# Nanobody design against an Acinetobacter surface-adhesin protein E-like domain

The target was the surface-adhesin protein E-like domain-containing protein from Acinetobacter.

Target sequence: MKKLLLILMSIIAIQSVYAENFKTMLRNNGITFQIDLDSIKKQGQYHHVVVAQKFNNTKTEGALKYNELRSDFILDCASNREYISRLSRYQNGTMVWEMANPESFKLEKNDSGMIEYICENEIKS

Starting nanobody, numbered sequentially along the chain: QVQLVESGGGLAKPGGSLRLSCVATGTDAIILRAGWYRQAPGKDRELVAEITSGGRTNYADSVKGRFTISRDDAKNAVYLQMSDLKSEDTAVYYCNIRPFGYRRGRLGAATYWGQGTRVTVSS

Predicted starting complex, target first:
């Protein structure tokens, strides 16, 4: 598990250099959810993807201002489980904060639709 | 607020064709999965056809080669082309759509059903 996390973190860092290609997944209550189609990568049994949450209004936490949250997902299609390996905040397209591995590595089931969407389209990566 | 509008049902003769349509309104979310189910009098509702976001399809054995499911994401629509209709195809047909959703502060997915459209095949 920890060796796998280190390998995945290295790959995520390399992937963050590539261009963004956001597709809107849904809009709800002042939040636009988007998937970065160019972030989709497979390594071993796992897939990586970046999802953005874009807010209509700038949020403030102390001195930090941001209008976008990005989540780097690690997806396991075989077990229908996912893990968020990185959180980052953006203000008008510029990263203003990030945190890798915000929690211990723990793949969890959820009904987000991300596994269903990404695993169904894995041949495109 | 998501609503499904079904159309295209009606009366057909054996060997004929019908095209069912289902249009989702009240959402612009990506549809993860959509399908058609049917329920004949006195029977349980059964899957007829389904299609995923990647375009992969699945059909009931009784309709393979005769029915074709398709989707048009730009119109938020799902279709069932029914050909070579038989009397055993008589049923109420329900569309089913599963889009991305948002609940309790999290991205999710939800399933919606249409009210049904009747198909009658008789000589």
């Amino acid at each position: 598990m920890k060796k796998l996390l280190l390998i995945l973190m290295s790959i995520i860092a390399i992937q963050s250099v590539y261009a963004e290609n956001f597709k809107t997944m849904l809009r709800n209550n002042g939040i636009t959810f988007q998937i970065d189609l160019d972030s989709i990568k497979k390594q071993g049994q796992y897939h990586h993807v970046v999802v953005a949450q874009k807010f209509n209004n700038t949020k403030t936490e102390g001195a930090l201002k941001y209008n976008e949250l990005r989540s780097d997902f690690i997806l396991d299609c075989a077990s229908n489980r996912e893990y968020i390996s990185r959180l980052s905040r953006y203000q008008n397209g510029t990263m203003v904060w990030e945190m890798a591995n915000p929690e211990s590595f723990k793949l969890e089931k959820n009904d987000s639709g991300m596994i269903e969407y990404i695993c169904e389209n894995e041949i495109k990566s | 607020q998501v609503q499904l509008v079904e159309s295209g049902g009606g009366l057909a003769k054996p060997g004929g064709s019908l095209r069912l349509s289902c249009v989702a309104t009240g959402t612009d979310a990506i549809i993860l999965r959509a399908g058609w189910y049917r329920q004949a009098p006195g029977k349980d509702r059964e899957l007829v056809a389904e299609i995923t976001s990647g375009g992969r399809t699945n059909y009931a054995d009784s309709v393979k080669g005769r029915f074709t499911i398709s989707r048009d994401d730009a119109k938020n629509a799902v279709y069932l082309q029914m050909s070579d209709l038989k009397s055993e195809d008589t049923a109420v047909y329900y569309c089913n759509i599963r889009p991305f959703g948002y609940r309790r502060g999290r991205l999710g997915a939800a399933t919606y059903w249409g009210q049904g459209t009747r198909v009658t095949v008789s000589s």

All structures and binding outcomes here were computed, and none was measured in an experiment.

## CDR2 and the target helix around Y117

The first step, S53G/G54V/R106M, was predicted to impair binding severely. In the starting nanobody, S53 lay against target Y117 and hydrogen-bonded to target N121, while G54 only grazed target E120 and N121, and R106 in CDR3 brushed target N110.

The variant could not be placed reliably on the target, so there were no new contacts to compare. Removing the serine side chain or crowding its neighborhood with a branched valine may have unsettled CDR2, but the three changes could not be separated. The starting design was kept.

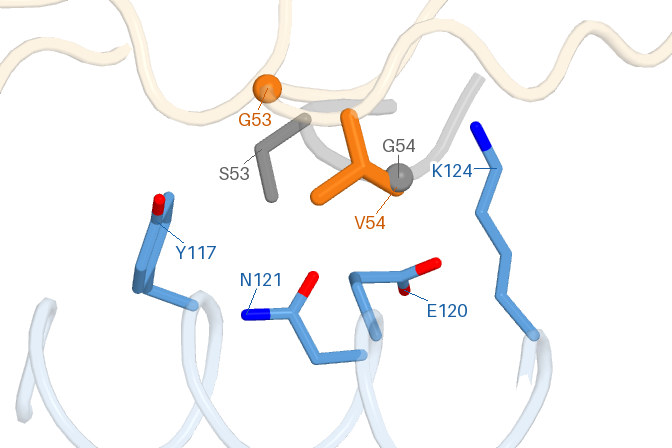
Binder changes G54V and S53G beside target Y117, E120, N121 and K124, with old side chains in gray, new ones in orange and target residues in blue. The close-ups each come from a single predicted structure, whose polar contacts are dashed; some don't hold up in repeat predictions, and the text doesn't count them.

G54R on its own gave a better predicted binder. Where glycine had hardly reached the target, arginine hydrogen-bonded to the backbone of target Y117, lay along target E120 and formed a salt bridge with it. A long, positive side chain suits an acidic helix end, and these gains apparently outweighed the loss of binder S53's bond to target N121 and binder R56's packing on target E120. G54R was carried forward.

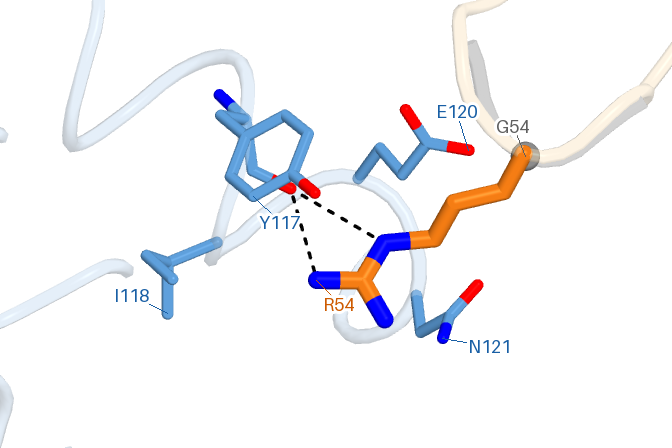
Binder change G54R with target Y117, I118, E120 and N121.

Made on that background, S53I was expected to hurt considerably. Serine had rested on target Y117, and isoleucine kept that contact while also reaching target K23. Elsewhere, however, two salt bridges disappeared: binder D28 to target R27, and binder R103 to target D111. The bulkier residue may have shifted how this design sat on the target, so that a local gain cost contacts in the other loops. Serine stayed.

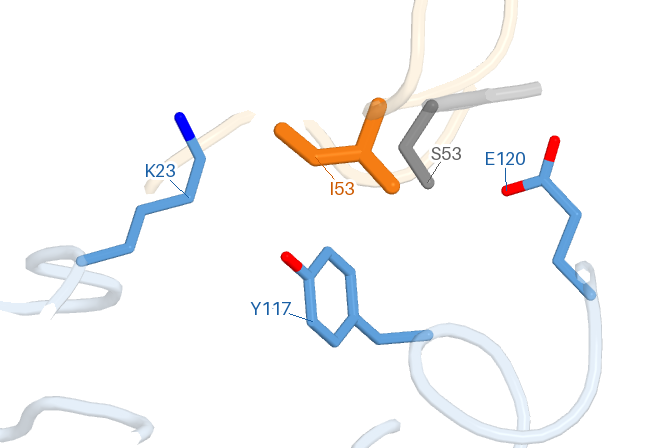
Binder change S53I with target K23, Y117 and E120.

## CDR3 and the target loop around D111

G101E/G108V/A109S was predicted to improve binding. Binder G108 and A109 had only skimmed the target in the best design so far. Now V108 packed against target D111, while S109 made a backbone-to-backbone hydrogen bond with D111 and another hydrogen bond to target E116. Binder E101, like the glycine before it, scarcely met target L26.

The salt bridge to target D111 also passed from binder R103 to R106, and binder I30 and F100 gained packing on target Y117 and M114, respectively. Valine's added surface and serine's hydroxyl plausibly seated the loop more snugly, though no change was tested alone. All three joined G54R in the best design so far.

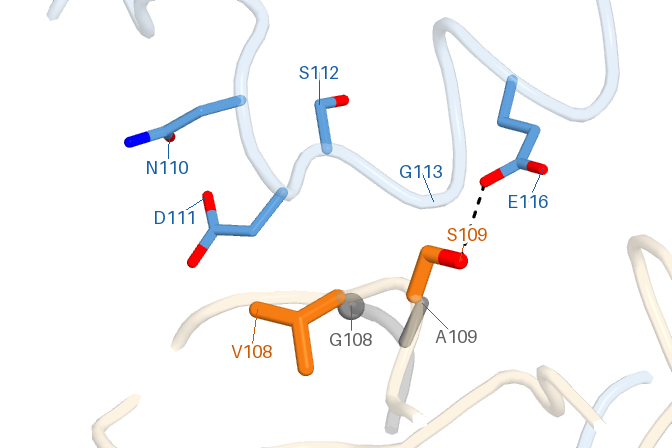
Binder changes A109S and G108V with target N110, D111, S112, G113 and E116.

## Positions 34 and 104 in CDR1 and CDR3

A34S left predicted binding about the same. Neither alanine nor serine made a lasting contact with the target from this position, so the added hydroxyl had no partner across the interface. The change was not kept.

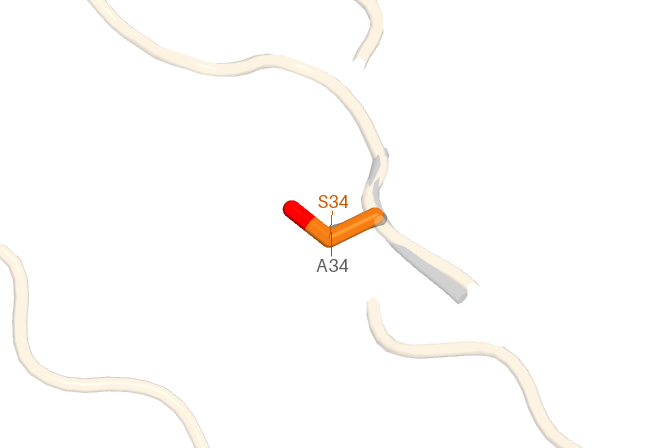
Binder change A34S, with no target residue near enough to draw.

R104G was expected neither to help nor to hurt. The arginine had no steady hold on the target, and neither did glycine. Although the target offers several acidic residues, this particular positive charge seemed to contribute little. The best design so far retained R104.

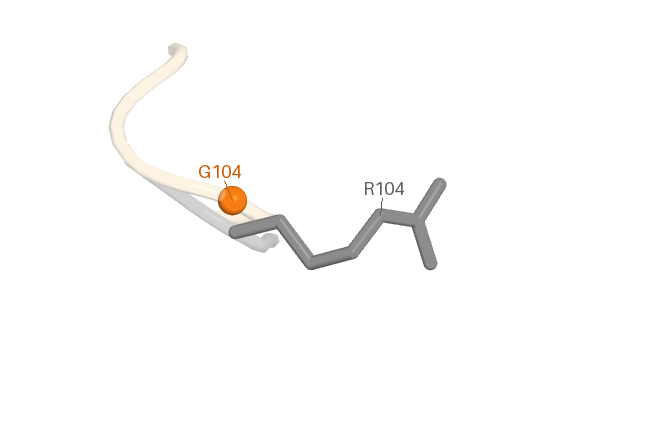
Binder change R104G, with no target residue within drawing range.

## The target strands and the neighboring helix

A29S/S53I/Y102S made an about equally good predicted binder. Binder position 29 traded packing on target L26 for a hydrogen bond to the backbone of target M25. Binder I53 still lay on target Y117 but lacked the hydrogen bond that serine by then made to target E120. Binder S102 kept the tyrosine's contact with target F33 and lost the one with N28.

Binder D28 also gained a backbone hydrogen bond and packing with target R27, so gains and losses may have canceled. S53I was thus not always costly, although either its companion changes or the newer CDR3 could have made the difference. None of the three was adopted.

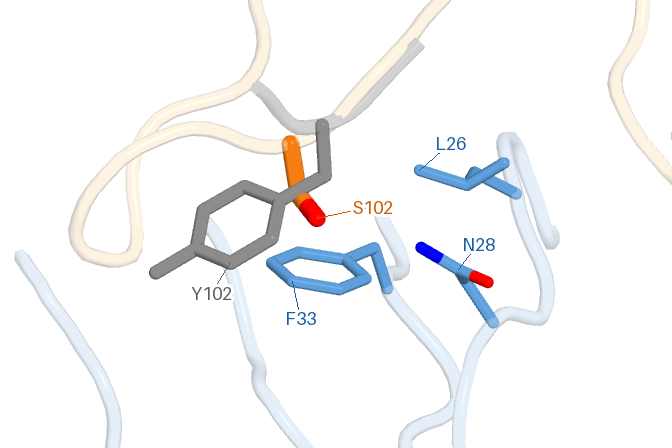
Binder change Y102S with target L26, N28 and F33.

L32Y/S53T/S109Y was predicted to diminish binding sharply. Binder L32 had nestled against target G113, E116 and Y117, S53 had contacted target Y117 and E120, and S109 had bonded to target D111 and E116. No dependable bound arrangement emerged for the variant. Two large rings so near the helix may have been too much to accommodate, but that remained an inference, and the set was dropped.

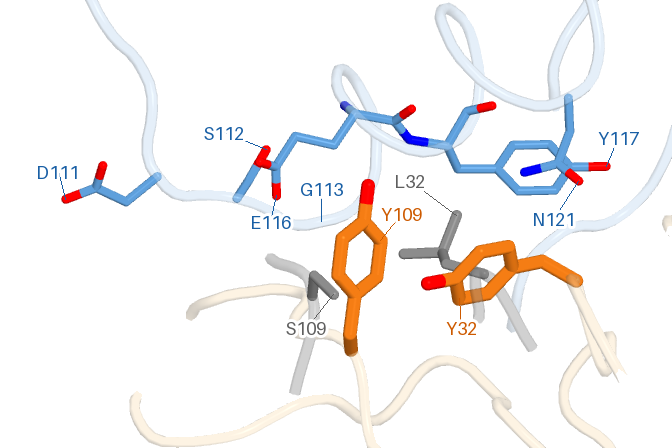
Binder changes S109Y and L32Y with target D111, S112, G113, E116, Y117 and N121.

L32F/T52V/R56H produced a much poorer predicted binder. Binder F32 still touched target E116 and Y117 but lost leucine's contact with target G113. Binder V52 packed on target E120 without the hydrogen bond that threonine had supplied, and position 56 exchanged a bond to the backbone of target E120 for one to target N121.

Binder I30 and S53 also came away from target Y117, and binder D28 lost its salt bridge to target R27. The pattern suggested a disturbed fit along the helix without singling out one change. All three were discarded.

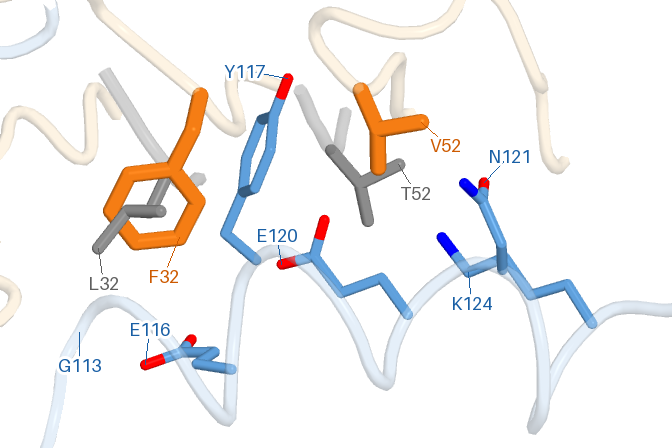
Binder changes L32F and T52V with target G113, E116, Y117, E120, N121 and K124.

With Y102F, predicted binding was essentially unchanged. Phenylalanine lay against target N28 and F33 just as tyrosine had, which suggested that the hydroxyl added little at this edge of the interface. Tyrosine remained.

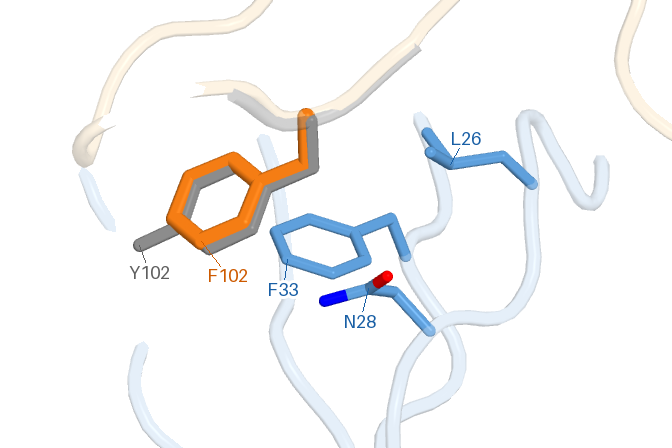
Binder change Y102F with target L26, N28 and F33.

T52I/F100I/L107H was expected to hurt badly. Binder F100 had covered a largely nonpolar patch formed by target M25, G113, M114 and Y117. Binder L107 had leaned on target F33 and M114, with a backbone bond to target G113, and binder T52 had hydrogen-bonded to target E120.

The variant had no trustworthy placement on the target. Removing an aromatic ring and putting polar histidine beside it could have spoiled the hydrophobic center, though the lost threonine hydroxyl might also have mattered. The set was rejected.

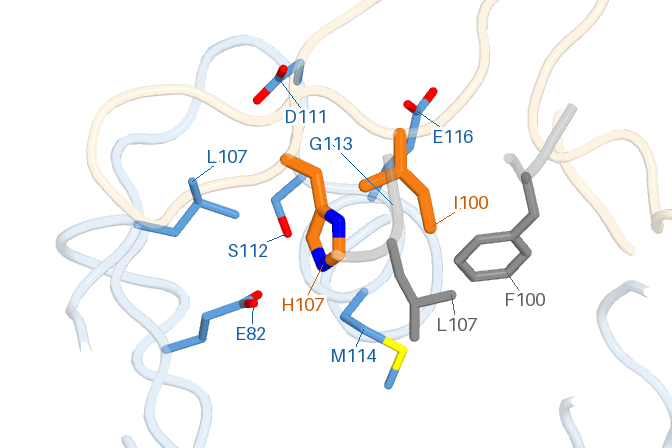
Binder changes L107H and F100I, overlaid on the earlier design's pose, with target E82, L107, D111, S112, G113, M114 and E116.

## The acidic target residues D111, E116 and E120

T52R had no appreciable effect on predicted binding. Arginine kept the packing on target E120 but lost threonine's hydrogen bond and formed no salt bridge in its place. Binder R56 gained contact with target E120, and binder R106 paired with target E108, perhaps making up the difference. T52 was retained.

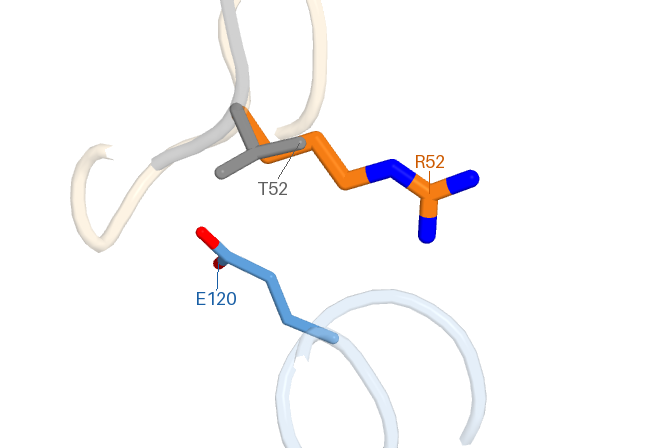
Binder change T52R with target E120.

L32R was predicted to impair binding greatly. Arginine preserved leucine's packing on target G113 and Y117 and formed a salt bridge with target E116. Meanwhile, binder S109 lost its own hydrogen bond to that glutamate, binder V108 left target D111, and binder L107 lost its backbone bond to target G113.

New CDR3 contacts with target M25 and S112 evidently did not compensate. The arginine may have competed for the glutamate and displaced CDR3, illustrating how an attractive charge pair can come at its neighbors' expense. Leucine stayed.

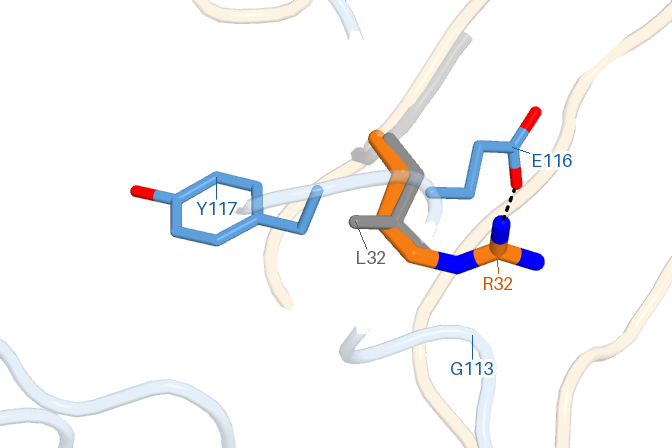
Binder change L32R with target G113, E116 and Y117.

V108K yielded a poorer predicted binder. Valine had packed on target D111, whereas lysine only brushed target N110, D111 and S112. It formed no salt bridge, and the existing one between binder R106 and target D111 was lost. Binder L107 also moved its contacts from target F33 and G113 to M25 and S112. Compact valine probably supported this loop better than a flexible, charged chain, and it was kept.

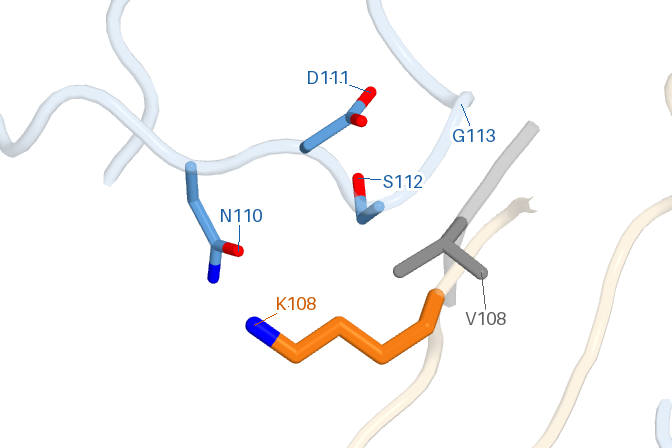
Binder change V108K with target N110, D111, S112 and G113.

T52N was predicted neither to boost nor to diminish binding. Asparagine kept a hydrogen bond to target E120 while giving up threonine's packing there. Together with T52R, which did the reverse, this suggested that neither contact was indispensable by itself. The change was not carried forward.

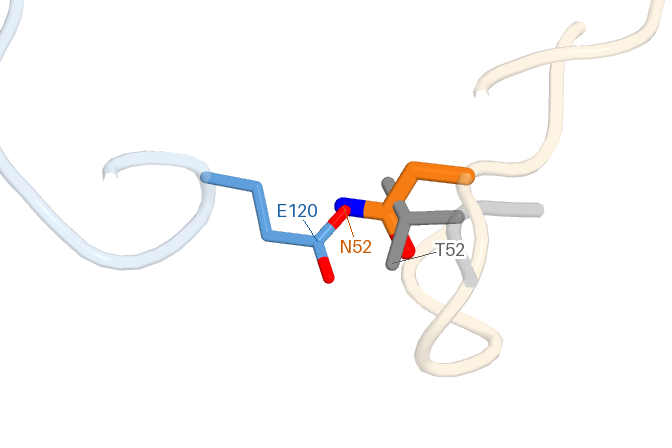
Binder change T52N with target E120.

R54K gave a comparable predicted binder. In the best design so far, R54 bonded to the backbone of target Y117 and packed on target E120, although its earlier salt bridge was no longer present. Lysine kept both contacts and added packing on Y117 and a salt bridge with E120, with no clear overall benefit. Either long, basic side chain seemed to serve, and arginine stayed.

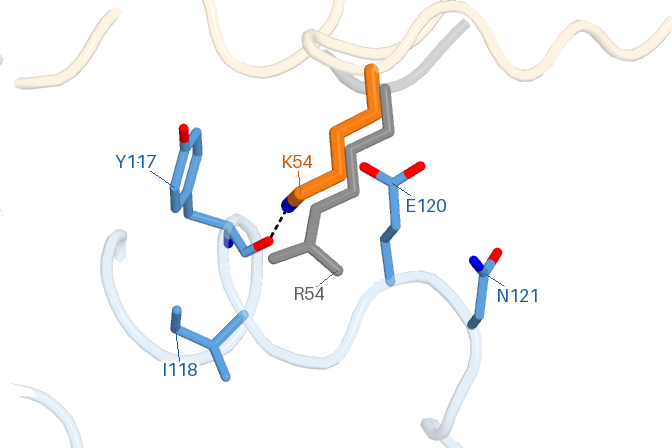
Binder change R54K with target Y117, I118, E120 and N121.

## The target patch around M25, M114 and Y117

S53Y/F100V/R106F was expected to hurt substantially. Binder V100 reached only target M25, giving up phenylalanine's contacts with target G113, M114 and Y117. Binder Y53 stayed on target Y117 and gained packing and a hydrogen bond with target K23, but lost the bond to target E120. At binder position 106, the salt bridge to target D111 gave way to packing on the target's F73, E82, F105 and L107.

New contacts at the margins may have been unable to repay a poorly filled center, although F100V was never tested alone. The set was not kept.

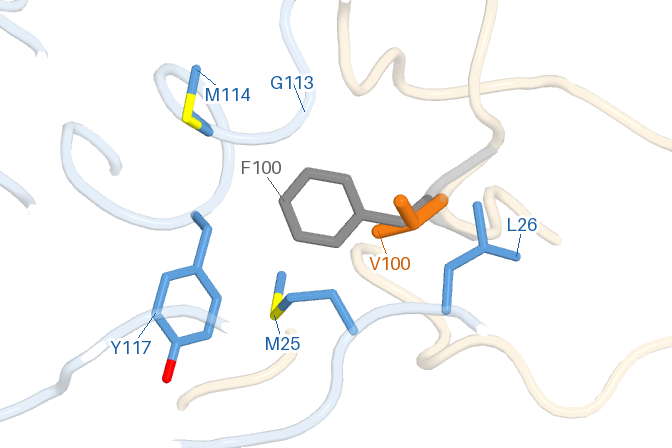
Binder change F100V with target M25, L26, G113, M114 and Y117.

## The whole interface

The best design overall carried G54R/G101E/G108V/A109S. It was a far better predicted binder than the starting nanobody, and its interface was modelled with confidence.

Final sequence: QVQLVESGGGLAKPGGSLRLSCVATGTDAIILRAGWYRQAPGKDRELVAEITSRGRTNYADSVKGRFTISRDDAKNAVYLQMSDLKSEDTAVYYCNIRPFEYRRGRLVSATYWGQGTRVTVSS

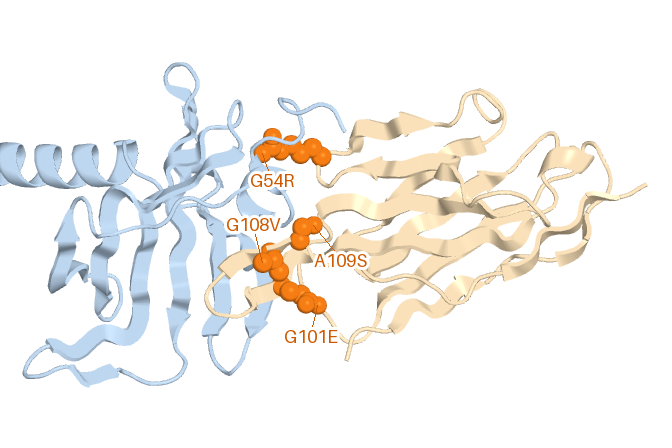
The whole final complex, with the target in pale blue, the binder in pale orange and side chains that differ from the start as orange spheres.

The predictions favored a hydrophobic center in which binder I30, L32, F100 and L107 together covered target M25, F33, G113, M114 and Y117. Leucine was preferred at binder position 32, most directly over arginine. The case for an aromatic ring at 100 and a nonpolar chain at 107 rested on their contacts and on combined changes.

Around that center, the predictions favored polar and basic partners for the target's acidic residues. On the binder, this meant arginine or lysine at 54 near target E120, R33 and R98 paired with target E116, and R106 paired with target D111. Compact V108 and small, hydrogen-bonding S109 suited the target loop at D111, though their benefit was seen only together with G101E. On the strand side, binder D28 paired with target R27.

Binder positions 34, 52, 102 and 104 tolerated the single changes tried, while serine was the safest choice at 53. The predictions argued against arginine at 32, lysine at 108, and combinations that put large rings at 32 or 109 or shrank F100. Several variants gained a contact yet fared worse, so any new interaction here should be weighed against those it displaces.